# Reshaping a minibinder for a phage-related protein

The target is a phage-related protein from Halanaerobiales, or possibly one domain of it. Its site spans helices and neighboring strands, mixing charged and hydrophobic side chains.

Target sequence: MKRIKFLVEEDKDVINEFLKELDLKEVEKIKRNINLLNDLGFEKLINTEMVGGVKGYDNLWYFRAKYRKNIFRIFFFRHRLKSIEVYILLHGFRKKTDELPESEIKTAVKRKKSLLEDLED

Starting binder, 64 residues: FLDLDGGSSWRSARSREIVARGFAAAEAIAAEPAEANRRNPLSEAETRRYRRRILDAVDRILDE

Modelled complex:
């Protein structure tokens, strides 16, 4: 089942560009976590620490991936395309503190808003 | 949009096996509290321990 959608902006796969900054093992771990989200689905993962909601935002979620001491967060939102609910990946970053940085949230929100406006056309 | 299989390296045979085992572990652990929650709601501490078990188990499998 294909639930995961990768956002392309200006001919660039946004998540792939983030992954290019990381070590091979970190990329492998993140890819496996994305595969798991695709295969298990949002409903089974939302009640775990693997997927969480962004406080203060409607329909804005993140999932975590961890390799050794490095923690990564990938923002996504849920959207219905035709008759299938998909998870559209918006933005990934390496977490350096326990809090979600506002700048990273703003990047994800901006991309979500821009994409939704394009889809409404 | 690109689909998950848009990159050839995303679903290697080894990666598929590891993810399938992570999926099975998560499902098995998730089934435990569904029955318990129906009869006796879990405390915040119990819920946190349960979520940690899932996270740790899946993380370990996905590290292989």
């Amino acid at each position: 089942m294909k639930r995961i959608k990768f956002l392309v902006e200006e001919d660039k796969d946004v998540i792939n560009e983030f992954l290019k900054e990381l070590d091979l093992k970190e990329v492998e771990k993140i890819k496996r976590n994305i595969n798991l989200l695709n295969d298990l689905g949002f409903e089974k993962l939302i009640n775990t620490e693997m997927v969480g909601g962004v406080k203060g935002y409607d329909n804005l979620w993140y999932f975590r991936a961890k390799y050794r001491k490095n923690i990564f967060r990938i923002f996504f939102f849920r959207h219905r395309l035709k008759s299938i609910e998909v998870y559209i990946l918006l933005h990934g970053f390496r977490k350096k503190t326990d809090e979600l940085p506002e700048s990273e949230i703003k990047t994800a929100v901006k991309r979500k808003k821009s994409l939704l406006e394009d889809l409404e056309d | 949009f690109l689909d998950l299989d848009g990159g050839s390296s995303w679903r290697s045979a080894r990666s598929r096996e590891i993810v399938a085992r992570g999926f099975a572990a998560a499902e098995a652990i998730a089934a435990e509290p569904a029955e318990a929650n129906r009869r006796n709601p879990l405390s915040e501490a119990e819920t946190r321990r349960y979520r940690r078990r899932i996270l740790d188990a899946v993380d370990r499998i996905l590290d292989e």

Every structure and effect here is predicted, and none comes from a binding experiment. Each mutant is built on, and compared with, the best design so far. Swapped residues belong to the binder, and the partners they touch belong to the target.

## Proline 33 to arginine

Problem: Pro33, in the first helix, has no steady target contact. What does arginine do here?

Solution: The swap is predicted to improve binding and is kept. Arg33 only grazes Asn47, so the benefit may come from removing a helix-disrupting proline.

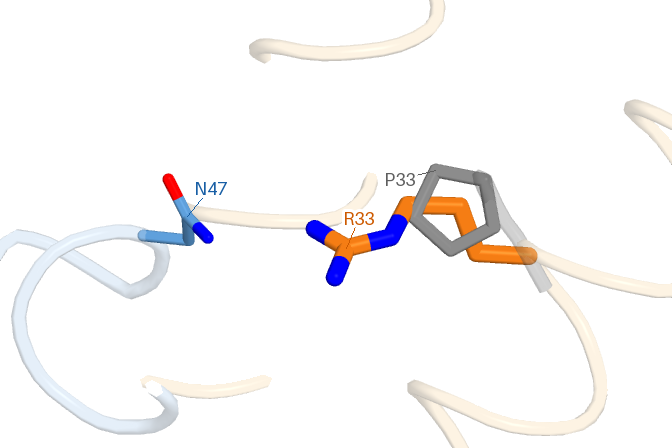
Proline 33 to arginine near Asn47, with the old side chain gray, the new orange and target residues blue. Dashes in these pictures mark polar contacts in a single prediction; the text counts only contacts that most of the models share.

## Tryptophan 10 to tyrosine, aspartate 59 to tryptophan

Problem: Loop residue Trp10 touches Phe6, Lys31 and Ile34, and its backbone hydrogen-bonds to Asn35. Asp59, in the second helix, pairs with Lys29. How do tyrosine and tryptophan fare?

Solution: The mutant is expected to be a far weaker binder and is dropped. It cannot be placed reliably. Lost charge pairing or added bulk at 59 may contribute, but neither swap is isolated.

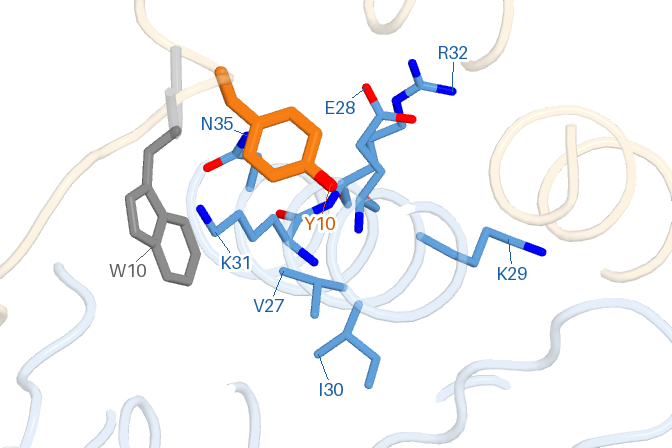
Tryptophan 10 to tyrosine, overlaid on the earlier pose near target Lys31 and Asn35.

## Glutamate 27 to tyrosine

Problem: Glu27, in the first helix, forms a salt bridge with Lys44. What if it becomes tyrosine?

Solution: This is predicted to impair binding, so Glu27 stays. The pose is uncertain, but neutral tyrosine presumably forfeits the charge attraction.

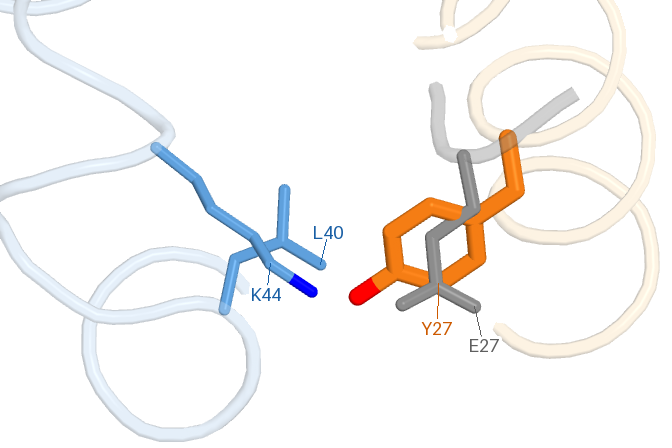
Glutamate 27 to tyrosine, overlaid on the earlier pose near target Leu40 and Lys44.

## Leucine 4 to phenylalanine

Problem: Leu4, in the opening loop, rests against Ile4, Phe6 and Asn38. How does phenylalanine compare?

Solution: The modelled interface improves, and Phe4 is kept. It only brushes Ile4 and Phe6. Binder Phe23 and Ala26 gain packing, while binder Glu27 and Arg51 lose contacts, leaving no clear explanation.

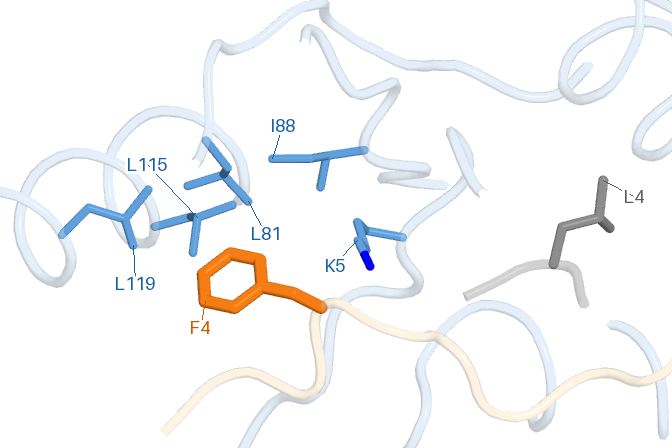
Leucine 4 to phenylalanine near target Lys5, Leu81 and Ile88, with the old binder overlaid on the new pose.

## Aspartate 5 to asparagine, glutamate 64 to methionine

Problem: Loop residue Asp5 has no steady partner, and the backbone of terminal Glu64 hydrogen-bonds to Arg32. What follows from asparagine and methionine?

Solution: The result is a poorer predicted binder and is set aside. Asn5 finds no partner, and Met64 merely grazes Arg32. Removing negative charge may weaken attraction to this lysine- and arginine-rich site.

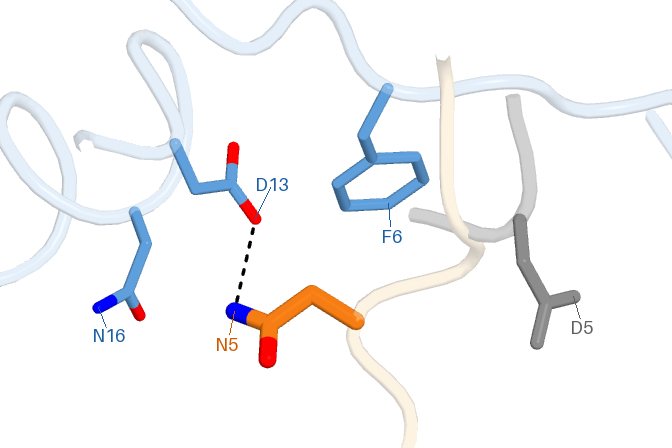
Aspartate 5 to asparagine near target Phe6, Asp13 and Asn16, with the old binder overlaid on the new pose.

## Valine 19 to tyrosine

Problem: Val19, in the first helix, sits against Arg32, Asn35 and Leu36. What does tyrosine change?

Solution: The modelled interface deteriorates sharply, so Val19 stays. No dependable pose emerges, and the ring is probably too large for this spot.

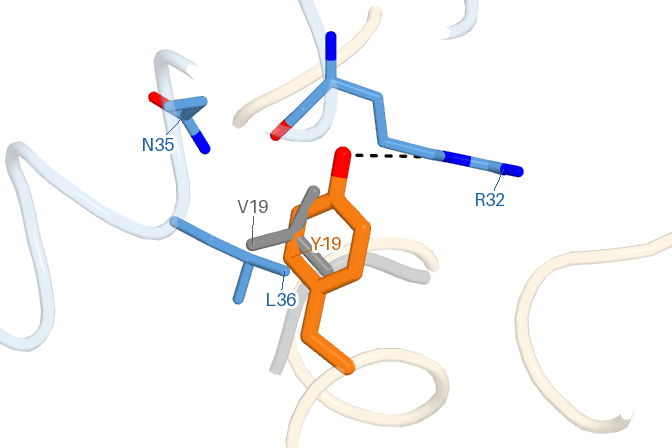
Valine 19 to tyrosine beside target Arg32, Asn35 and Leu36.

## Phenylalanine 4 to leucine, leucine 62 to tryptophan

Problem: Phe4 brushes Ile4 and Phe6. Leu62, in the second helix, touches Lys29 and Arg32, its backbone hydrogen-bonding to the latter. How do leucine and tryptophan fare?

Solution: Together they are predicted to impair binding greatly, and neither is kept. Leu4 regains its former contacts, while Trp62 leaves Arg32 for Asn33, Leu36 and Met50, with a backbone hydrogen bond to Lys29. Undoing the earlier swap probably costs something, and tryptophan's bulk may add to that.

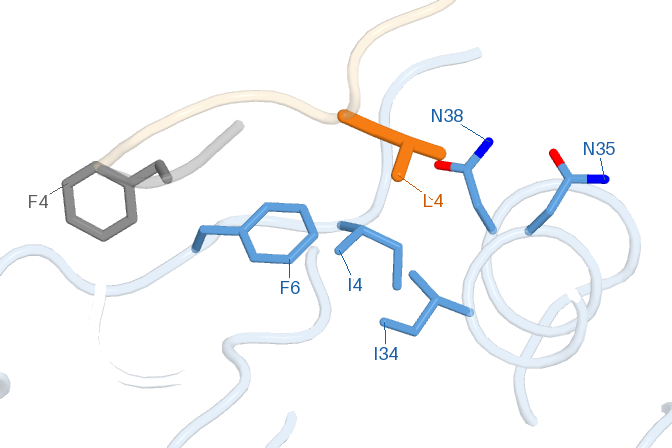
Phenylalanine 4 to leucine near target Ile4, Phe6 and Asn38, with the old binder overlaid on the new pose.

## Alanine 30 to leucine, leucine 55 to serine

Problem: Ala30, in the first helix, skims Asn47 and Thr48. Leu55, in the second, lies against Met50 and Arg64. What do leucine and serine do?

Solution: This mutant is expected to be a stronger binder, and both swaps carry forward. Leu30 leans on Lys44, and Ser55 hydrogen-bonds to the backbone of Glu49. Either the nonpolar packing or the hydroxyl's new bond could be responsible.

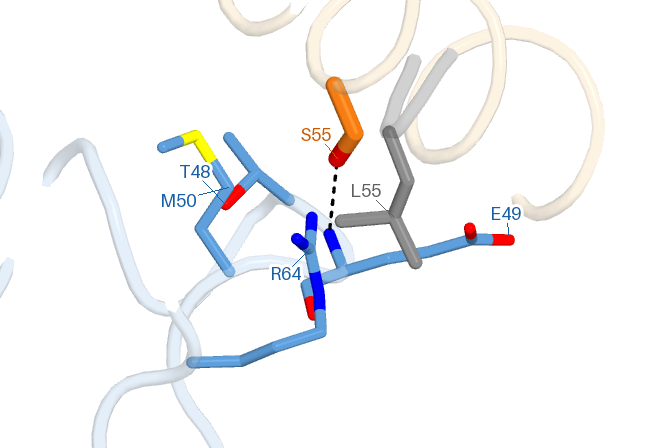
Leucine 55 to serine near target Glu49, Met50 and Arg64.

## Leucine 2 to glycine, isoleucine 54 to asparagine

Problem: Loop residue Leu2 pairs backbones with Phe6 and touches Val8 and Asp13. Ile54, in the second helix, meets Thr48. What happens with glycine and asparagine?

Solution: A far poorer predicted binder results and is discarded. Its placement is unresolved. Both swaps remove hydrophobic surface, and glycine may also loosen the loop.

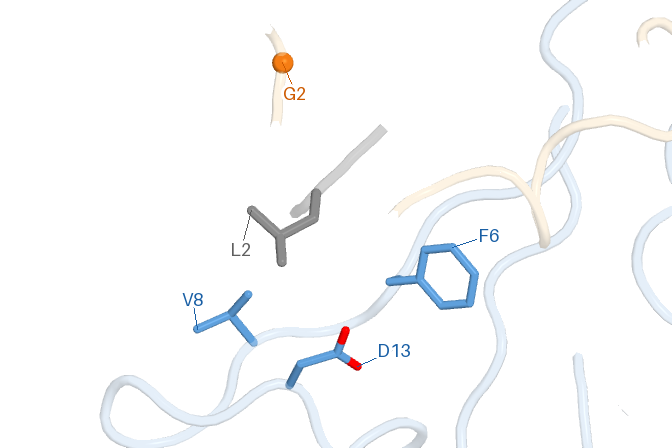
Leucine 2 to glycine, overlaid on the earlier pose near target Phe6, Val8 and Asp13.

## Tryptophan 10 to aspartate, arginine 11 to leucine

Problem: Trp10 contacts Phe6, Leu19, Lys31, Ile34 and Asn35. Its loop neighbor Arg11 touches Asn35 and pairs with Asp39. How do aspartate and leucine compare?

Solution: The pair is predicted to improve binding and is kept. Asp10 hardly reaches Lys31, but Leu11 settles against Lys31, Arg32 and Asn35, and binder Ser15 gains a hydrogen bond to Glu28 and contact with Arg32. This fit along the target helix may outweigh the lost contacts.

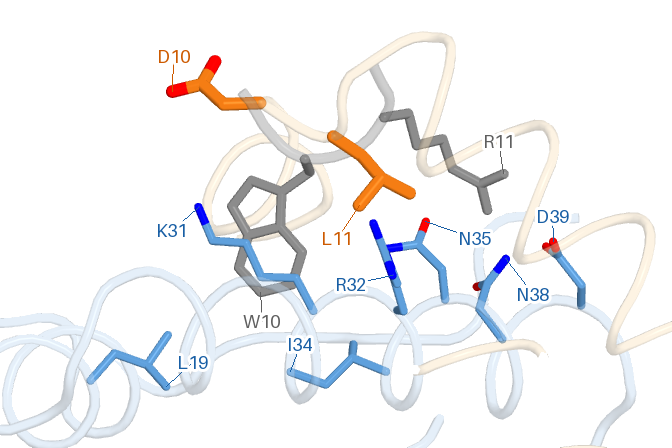
Tryptophan 10 to aspartate and arginine 11 to leucine near target Lys31, Arg32, Asn35 and Asp39.

## Aspartate 3 to phenylalanine, glycine 7 to leucine

Problem: In the opening loop, Asp3 now pairs backbones with Phe6, and Gly7 skims Asp13. What do phenylalanine and leucine change?

Solution: Predicted binding is about the same, and neither is adopted. Phe3 lies against Lys5, Phe6 and Leu81, while Leu7 grazes Phe6. New packing may simply offset the lost backbone bond.

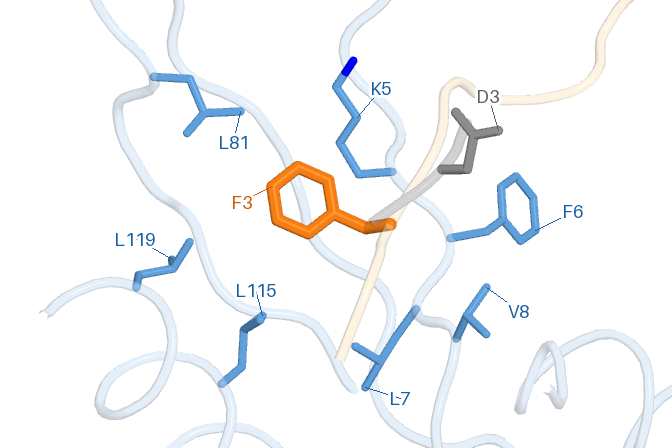
Aspartate 3 to phenylalanine near target Lys5, Phe6 and Leu81.

## Glycine 22 to phenylalanine

Problem: Gly22, in the first helix, lightly touches Leu36. What if it becomes phenylalanine?

Solution: A much weaker binder is expected, so Gly22 stays. No reliable pose is found. There is probably too little room between the helices for a ring.

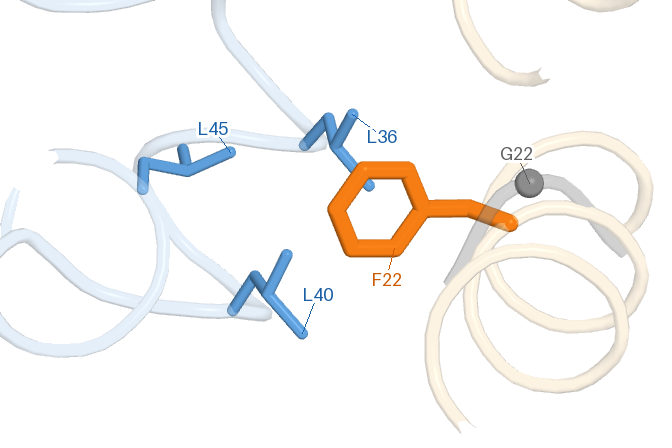
Glycine 22 to phenylalanine, overlaid on the earlier pose near target Leu36, Leu40 and Leu45.

## Isoleucine 18 to tyrosine, glutamate 64 to aspartate

Problem: Ile18, in the first helix, rests on Arg32, which Glu64 now only brushes. How do tyrosine and aspartate fare?

Solution: The modelled interface deteriorates greatly, and both are dropped. Their contacts look unchanged, but binder Val19 loses Leu36. Tyrosine might displace the helix, though the contacts hardly explain so large an effect.

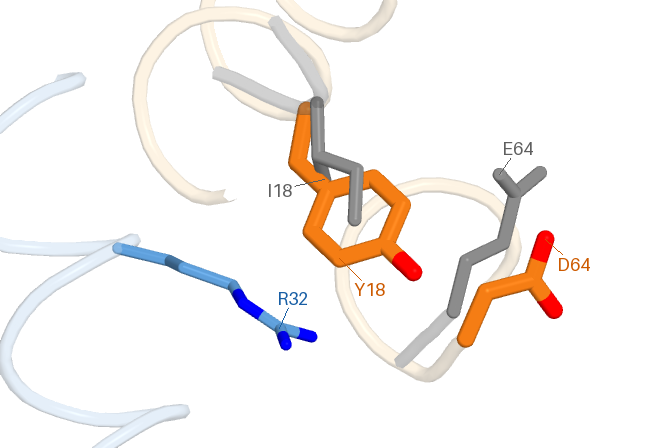
Isoleucine 18 to tyrosine and glutamate 64 to aspartate around target Arg32.

## Leucine 2 to aspartate, arginine 51 to valine

Problem: Leu2 now lies against Ile88 and Leu115. Arg51, in the second helix, meets Asn47 and Thr48. What follows from aspartate and valine?

Solution: They are predicted to impair binding severely and are not kept. The pose is uncertain. Aspartate probably suits those hydrophobic partners poorly, and valine lacks arginine's reach.

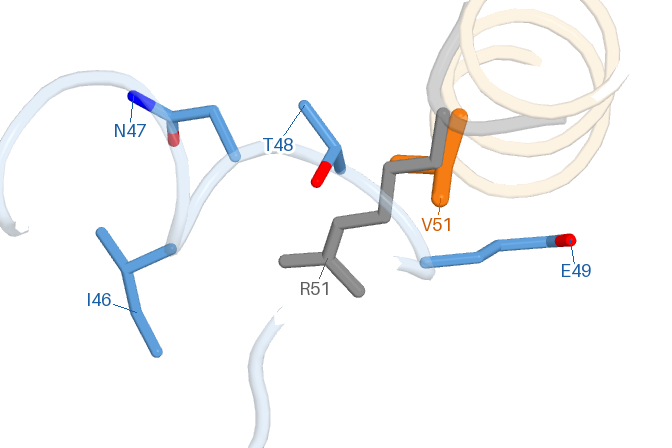
Arginine 51 to valine, overlaid on the earlier pose near target Asn47 and Thr48.

## Serine 8 to phenylalanine, phenylalanine 23 to tyrosine

Problem: Loop residue Ser8 touches Phe6, and Phe23, in the first helix, covers Asp39 and Leu40. What do phenylalanine and tyrosine do?

Solution: The modelled interface holds roughly level, so the best design so far stands. Phe8 reaches Phe6, Ile34, Asn35 and Asn38, and Tyr23 keeps the same partners. Why the extra packing brings no gain is unclear.

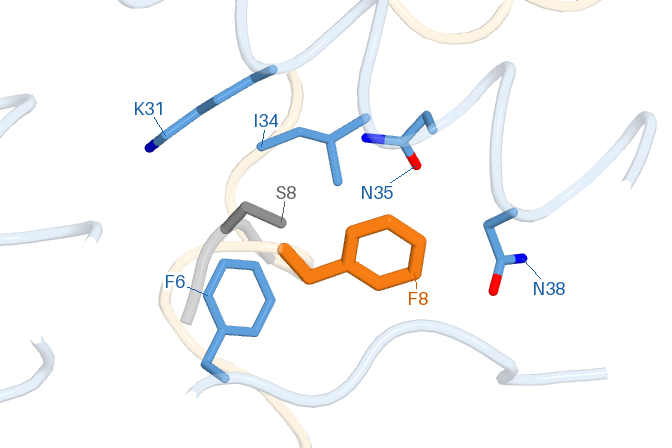
Serine 8 to phenylalanine near target Phe6, Ile34, Asn35 and Asn38.

## Valine 19 to lysine

Problem: Val19 still sits against Arg32, Asn35 and Leu36. How does lysine compare?

Solution: The mutant is a poorer predicted binder, and valine stays. Lys19 retains Asn35 and Leu36 and forms a salt bridge with Asp39, but loses Arg32. Together with the tyrosine result, this suggests a preference for a compact, nonpolar side chain.

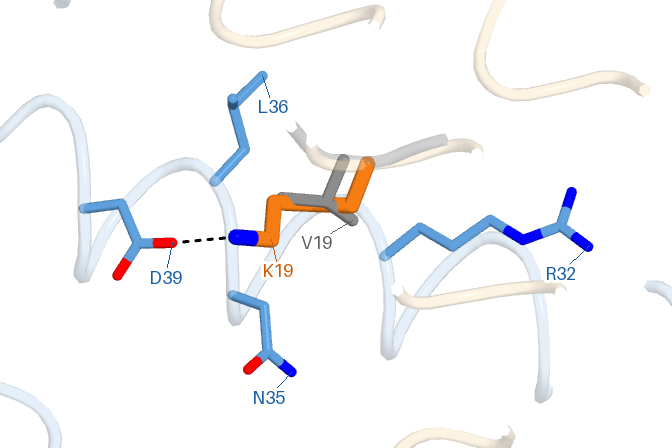
Valine 19 to lysine near target Arg32, Asn35, Leu36 and Asp39.

## What this target wants from a binder

The best design overall carries Phe4, Asp10, Leu11, Leu30, Arg33 and Ser55. Its interface is confidently modelled, and it is expected to be a far stronger binder than the start.

Final sequence: FLDFDGGSSDLSARSREIVARGFAAAEAILAERAEANRRNPLSEAETRRYRRRISDAVDRILDE

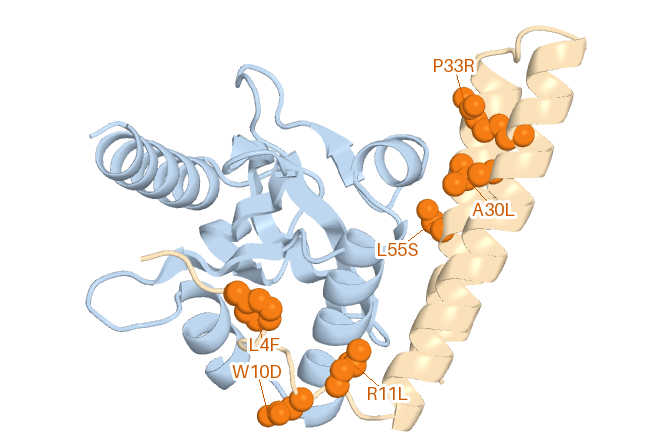
The final complex, with the target pale blue, the binder pale orange and side chains that differ from the start as orange spheres.

The predictions favor nonpolar side chains at binder positions 11, 18, 19, 23 and 62, lining the target helix from Lys29 to Leu40, with compact valine at 19 and glycine at 22. Binder Leu30, Ile54 and Val58 extend this packing to target Lys44, Thr48 and Met50. At the target's strands, binder Leu2 supplies hydrophobic contact, while Phe1 and Asp3 bond through their backbones.

Around this core, the favored design matches polar groups: binder Glu27 with target Lys44, binder Asp59 with target Arg64 and Lys66, and binder Ser55 with the backbone of target Glu49. Many of these positions change only in pairs or not at all, so their individual worth is uncertain.

The predictions disfavor large rings at binder positions 19 and 22, lysine at 19 and tyrosine at 27. Less directly, they argue against added bulk at 18, 59 and 62 and against losing leucine at 2. Extra contacts alone do not ensure a better predicted binder.